Student: How does a small protein grip a helical surface where charged glutamates sit among oily leucines? That is the problem posed by this site on an HPt domain-containing protein from Victivallales.

The target is: MNEQFRAHLAGTLGIDDAELQDELIAEYKRTVTDSIAQMKEAAAAVDFERLRRLGHALKGCALNIGHPAAHECSLGIENGAKESDIAACNARIAELIRLAAELE

The starting minibinder is: QNPPETYKAFQKEVDPYQAEIDKMVKDGKSVEEIDKFVEKMGEDLKKKFPNMLVNAHVRPEKRRFRRKIAQ

Tutor: It has to cover nonpolar side chains while leaving the charges with partners or water. All structures and binding outcomes here are computed, so experiments could disagree.

Student: What does N55Q/R59H do? The binder's Asn55 hydrogen-bonds to the target's Glu27, and its Arg59 forms a salt bridge there.

Tutor: That design is predicted to bind far worse than the start, with no reliable placement on the target. Glutamine is longer and histidine mostly uncharged, so both links to Glu27 may suffer.

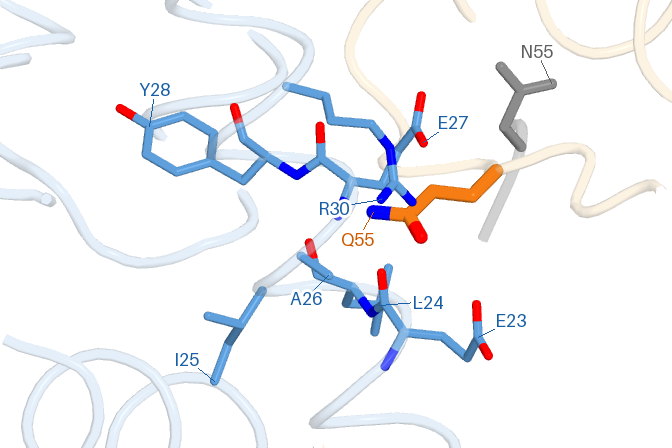
N55Q overlaid on the earlier pose near target Glu27 and Arg30, with the old side chain gray, the new one orange and target residues blue. Here and below, any dashes link polar atoms that lie close in one sampled model; a bond that most other predictions lack is treated as absent in the text.

Student: And N51S/R59N? The binder's loop residue Asn51 shares a backbone hydrogen bond with target Cys61.

Tutor: Predicted binding is much worse, and the pose is uncertain. Serine keeps the backbone groups, so the charge lost at binder position 59 is a plausible cause, though unproven.

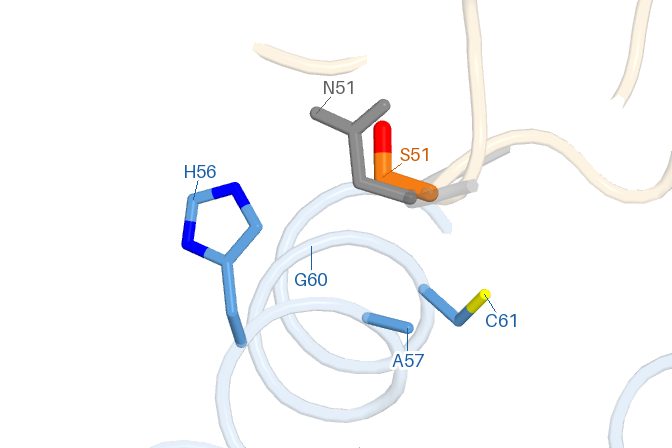
N51S overlaid on the earlier pose near target Gly60 and Cys61.

Student: What about A56R/R63K? Binder Ala56 rests against target Glu23, Leu24 and Glu27, while binder Arg63 pairs with target Glu19 and Glu23.

Tutor: It is predicted to bind far worse, without a dependable pose. Arginine may not fit alanine's space despite the nearby acids, and lysine may bridge the glutamates less well.

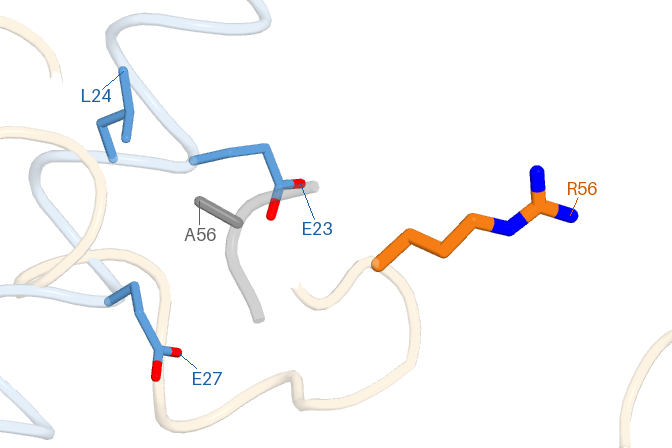
A56R overlaid on the earlier pose beside target Glu23, Leu24 and Glu27.

Student: How does Y7W/L53I fare? Binder Tyr7 touches target Leu13 and Ile15, and binder Leu53 nestles among target Leu24, Glu27, Tyr28 and Cys61.

Tutor: Far worse, by prediction, and no trustworthy complex emerges. Both replacements are hydrophobic, so shape may be the issue: tryptophan is bulkier, and isoleucine branches nearer the backbone.

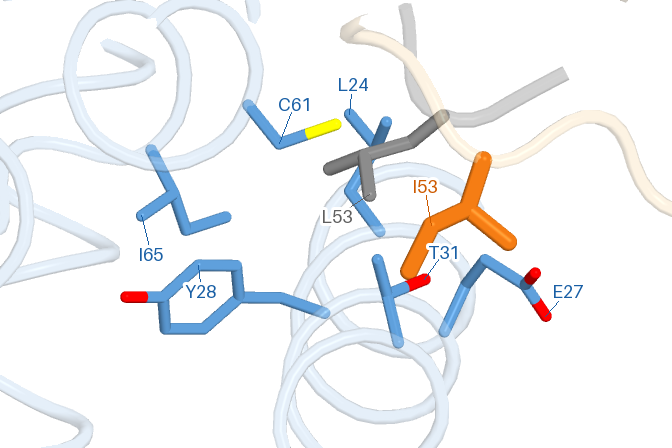
L53I overlaid on the earlier pose near target Leu24, Tyr28 and Cys61.

Student: What of P4A/F65S? Binder Pro4 lies against target Thr12, and binder Phe65 has no lasting target contact.

Tutor: The model predicts much worse binding and cannot place the binder firmly. Phenylalanine might support the binder's own fold, but this pair cannot separate the mutations.

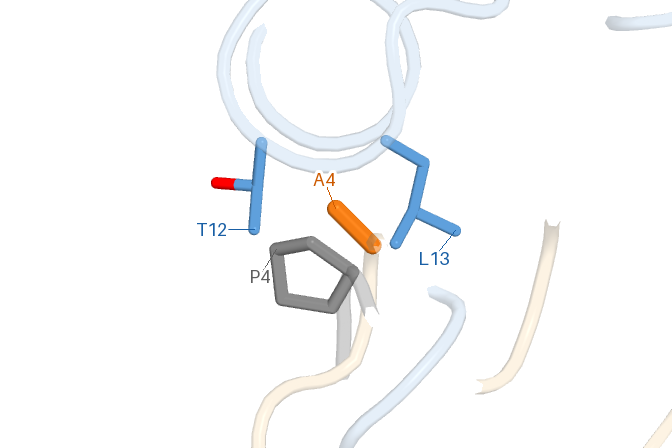
P4A near target Thr12 and Leu13.

Student: Suppose binder Ala56 and Arg63, both touching target Glu23, change through A56M/R63L?

Tutor: That is predicted to bind far worse, with its position unresolved. Methionine may crowd the target helix, and leucine cannot form salt bridges.

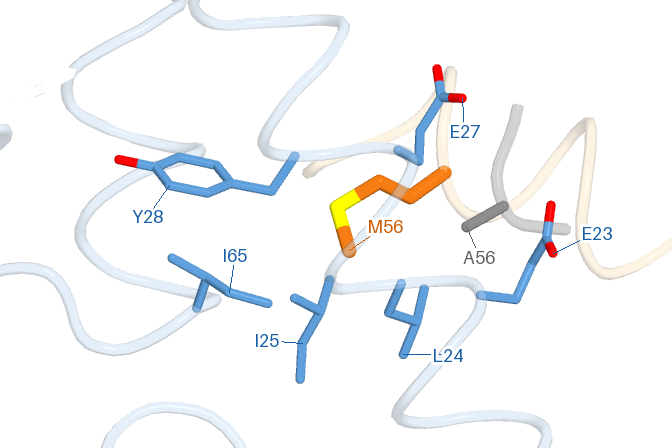
A56M near target Glu23, Leu24 and Glu27.

Student: And R59N/R63N, replacing the binder arginines that pair with target Glu27, Glu19 and Glu23?

Tutor: Expected binding is far worse, with no convincing pose. Asparagine is polar but short and neutral, which suggests this acidic stretch needs charge or reach from at least one of these positions.

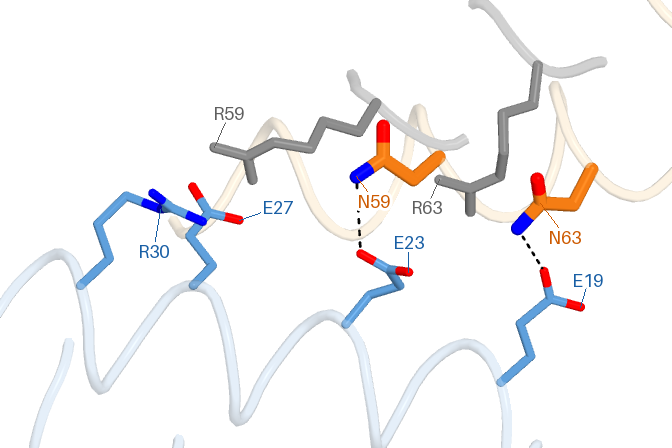
R59N/R63N near target Glu19, Glu23, Glu27 and Arg30.

Student: What happens with A56P/R59L? Binder Ala56 and Arg59 both meet target Glu27.

Tutor: It is predicted to bind much worse, and its placement is unreliable. Proline could distort the binder's third helix, while leucine removes a positive charge.

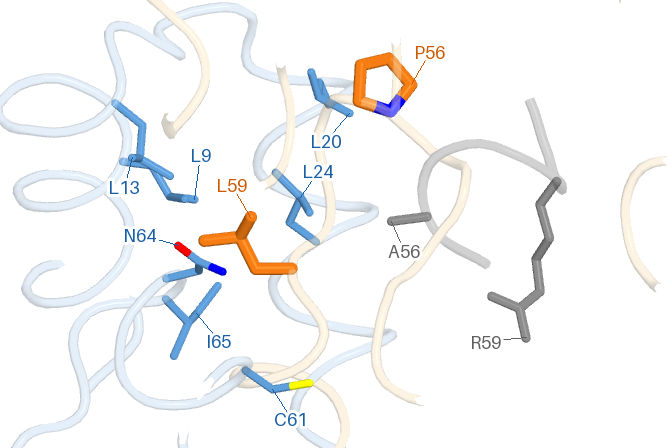
A56P/R59L overlaid on the earlier pose near target Leu20, Leu24 and Cys61.

Student: What about P4A/S30T? Binder Pro4 touches target Thr12, and the binder's loop residue Ser30 makes no regular target contact.

Tutor: This is predicted to bind better and becomes the working design. Binder Ala4 only grazes target Thr12 and Leu13, binder Thr30 has no steady contact, and binder Arg63 loses its bridge to target Glu19, so the contacts don't explain the gain. Since P4A is tolerated here, F65S is the likelier cause of the earlier P4A/F65S decline.

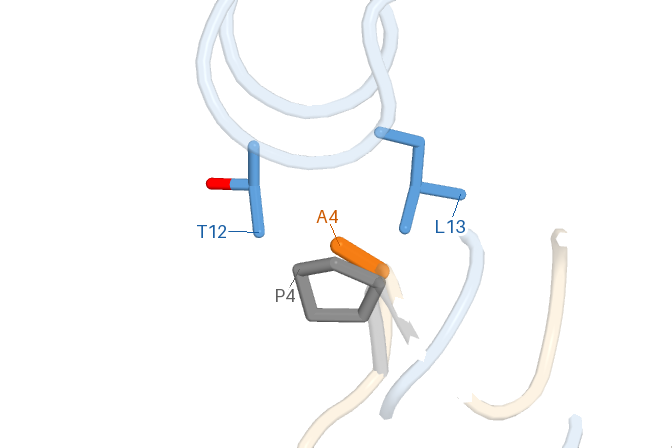
P4A beside target Thr12 and Leu13.

Student: From there, what does P3E/A56G do? Binder Pro3 leans on target Leu63, and binder Ala56 on target Glu23, Leu24 and Glu27.

Tutor: Predicted binding is far worse than for the working design, with no settled pose. Glutamate is a poor partner for leucine, and glycine removes a packing methyl group and may loosen the helix.

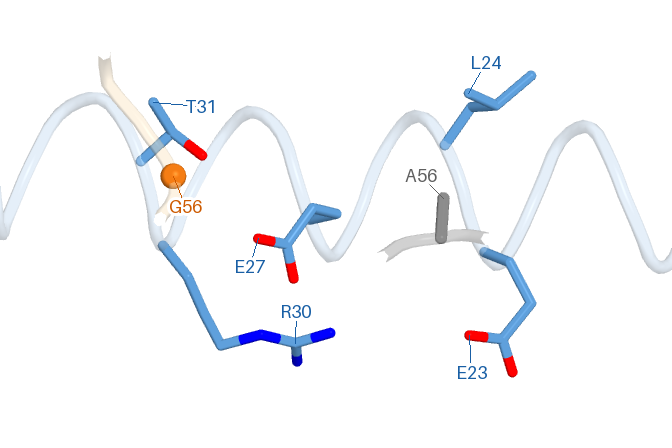
A56G overlaid on the earlier pose beside target Glu23, Leu24 and Glu27.

Student: And A9V/P60V? Binder Ala9 has no consistent target contact, while binder Pro60 touches target Glu23.

Tutor: The pair is predicted to bind far better and is carried forward as the working design. Binder Val60 covers target Glu19, Leu20 and Glu23, whereas binder Val9 makes no steady contact. Binder Arg63 regains target Glu19 and packs against Glu23, and binder Arg64 pairs with target Asp17. Binder Asn51 loses its bond to target Cys61, and binder Ala56 leaves target Glu27. Replacing proline restores a backbone NH and may seat the helix better, though A9V could contribute too.

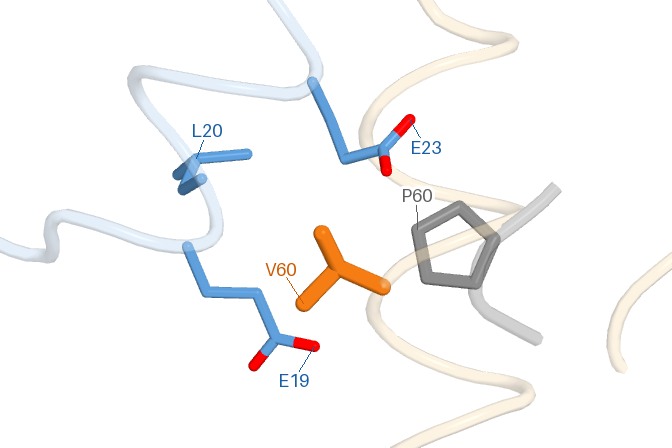
P60V beside target Glu19, Leu20 and Glu23.

Student: How about P3Y/A4L on that background? Binder Pro3 touches target Leu63, and binder Ala4 now rests on target Thr12.

Tutor: It is predicted to bind worse. Binder Tyr3 spreads over target His8, Thr12, Leu13 and Leu63, and binder Leu4 meets target Leu13. Broader contact evidently isn't enough, perhaps because proline helps shape the start of the first helix.

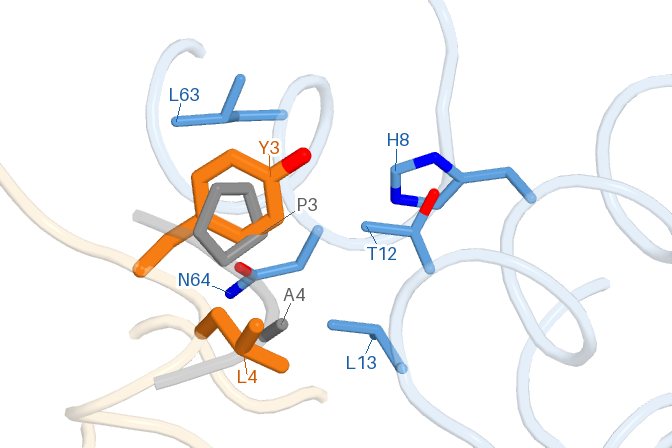
P3Y/A4L near target His8, Thr12, Leu13 and Leu63.

Student: What of N51Q/L53I? Binder Asn51 now lies on target Gly60, with a backbone hydrogen bond to target Asn64, and binder Leu53 still sits among target Leu24, Glu27, Tyr28 and Cys61.

Tutor: Worse binding is predicted. Binder Gln51 loses steady contact, and binder Ile53 only brushes target Leu24 and Asn64. Binder Met52 moves from target Asn64 onto Glu27, Tyr28 and Cys61, suggesting that the loop rearranges into a poorer fit.

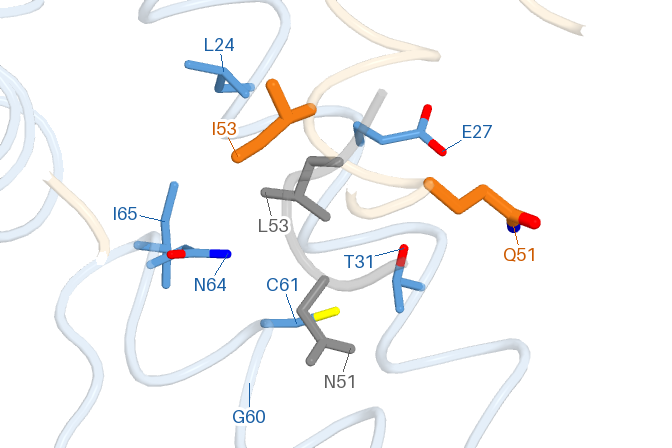
N51Q/L53I near target Leu24, Gly60, Cys61 and Asn64.

Student: And P3K/N51H, changing the binder residues at target Leu63 and at Gly60 and Asn64?

Tutor: This design is predicted to bind worse. Binder His51 preserves asparagine's contacts, and binder Lys3 reaches target His8, Thr12 and Leu63. However, binder Tyr7 loses target Leu13 and binder Met52 loses target Asn64, so small shifts in neighboring packing may be the cost.

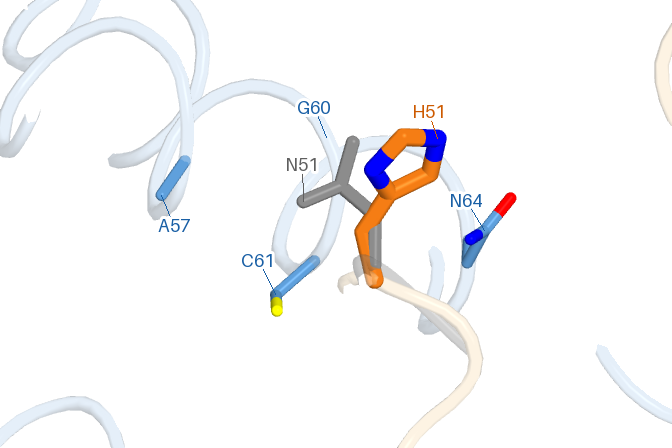
N51H near target Gly60, Cys61 and Asn64.

Student: What does L53W/R59S do? Binder Leu53 sits by target Leu24 and Tyr28, and binder Arg59 now bridges target Glu23 and Glu27, near the like-charged Arg30.

Tutor: It is expected to bind far worse. Binder Trp53 keeps target Leu24 but otherwise shifts to Leu9, Leu13, Asn64 and Ile65, and binder Asn51 loses its contacts. Binder Ser59 scarcely reaches target Glu23. A displaced loop and missing salt bridges could each be responsible.

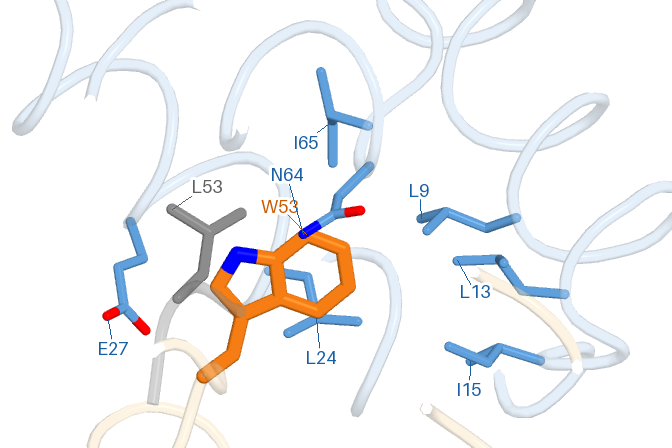
L53W near target Leu9, Leu13, Leu24, Asn64 and Ile65.

Student: What about A4G/L53A, trimming the binder side chains at target Thr12 and around Leu24 and Tyr28?

Tutor: The prediction is much worse binding. Binder Gly4 makes no stable contact, and binder Ala53 hardly touches target Leu24. Binder Met52 moves onto target Glu27 and Cys61, while binder Pro3 and Asn51 lose their partners. Alanine probably leaves leucine's space underfilled, and glycine may weaken the first helix.

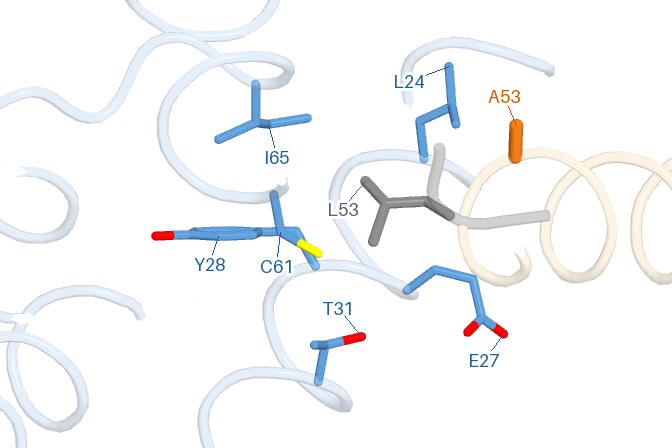
L53A near target Leu24, Tyr28 and Cys61.

Student: And R59E/V60T? Binder Arg59 pairs with target Glu23 and Glu27, and binder Val60 covers target Glu19, Leu20 and Glu23.

Tutor: It is predicted to bind far worse. Binder Glu59 just skims target Glu23, binder Thr60 retains only target Leu20, and binder Arg64 loses target Asp17. The acidic surface probably repels glutamate despite the target's nearby Arg30, and threonine makes a nonpolar contact more polar.

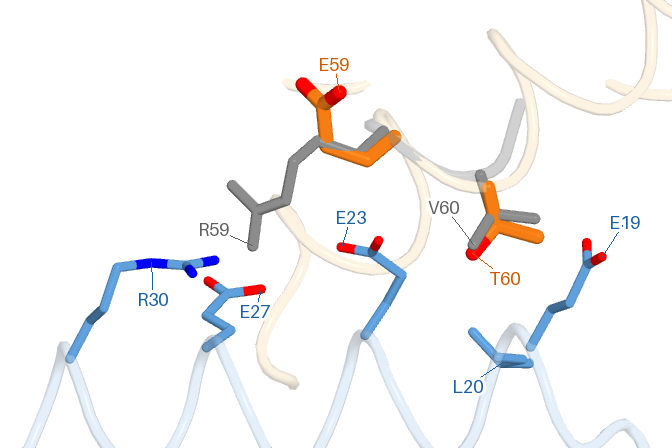
R59E/V60T near target Glu19, Leu20, Glu23, Glu27 and Arg30.

Student: Which design comes out best overall?

Tutor: The one carrying P4A/A9V/S30T/P60V, which is predicted to bind far better than the start and has a confidently modelled interface.

Its sequence is: QNPAETYKVFQKEVDPYQAEIDKMVKDGKTVEEIDKFVEKMGEDLKKKFPNMLVNAHVRVEKRRFRRKIAQ

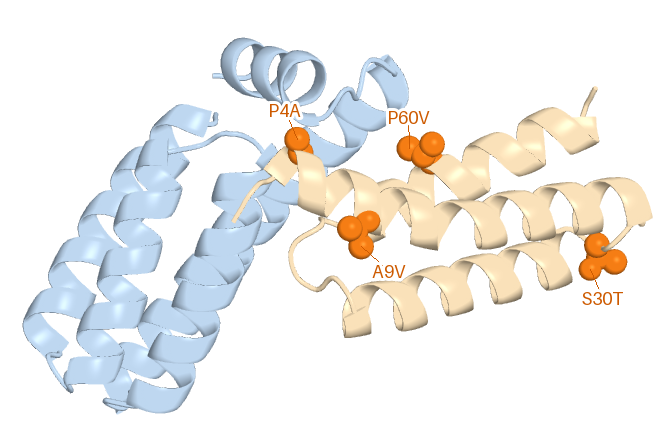
The whole final complex, with the target pale blue, the binder pale orange and side chains that differ from the start as orange spheres.

Student: So what does this target want from a binder?

Tutor: The predictions favor close nonpolar packing bordered by positive charge, although paired mutations leave individual roles inferred. On the binder's third helix, they favor small Ala56 against target Glu23 and Leu24, and valine over proline at position 60, beside target Leu20. Binder Arg59, Arg63, Arg64 and Arg67 supply long, positive side chains for the target's Asp17, Glu19, Glu23 and Glu27, and binder Asn55 hydrogen-bonds to Glu27.

In the binder's loop, they favor Leu53 among target Leu24, Tyr28 and Cys61, with Asn51 by target Gly60 and Asn64. In its first helix, they favor Pro3 on target Leu63, Ala4 on target Thr12, and Tyr7 on target Leu13 and Ile15.

They argue against replacing binder Arg59 or Arg63, resizing Ala56 or reshaping Leu53. They also caution against adding bulk just to gain contacts, or assuming that a binder residue like Phe65 is dispensable because it has no steady contact with the target.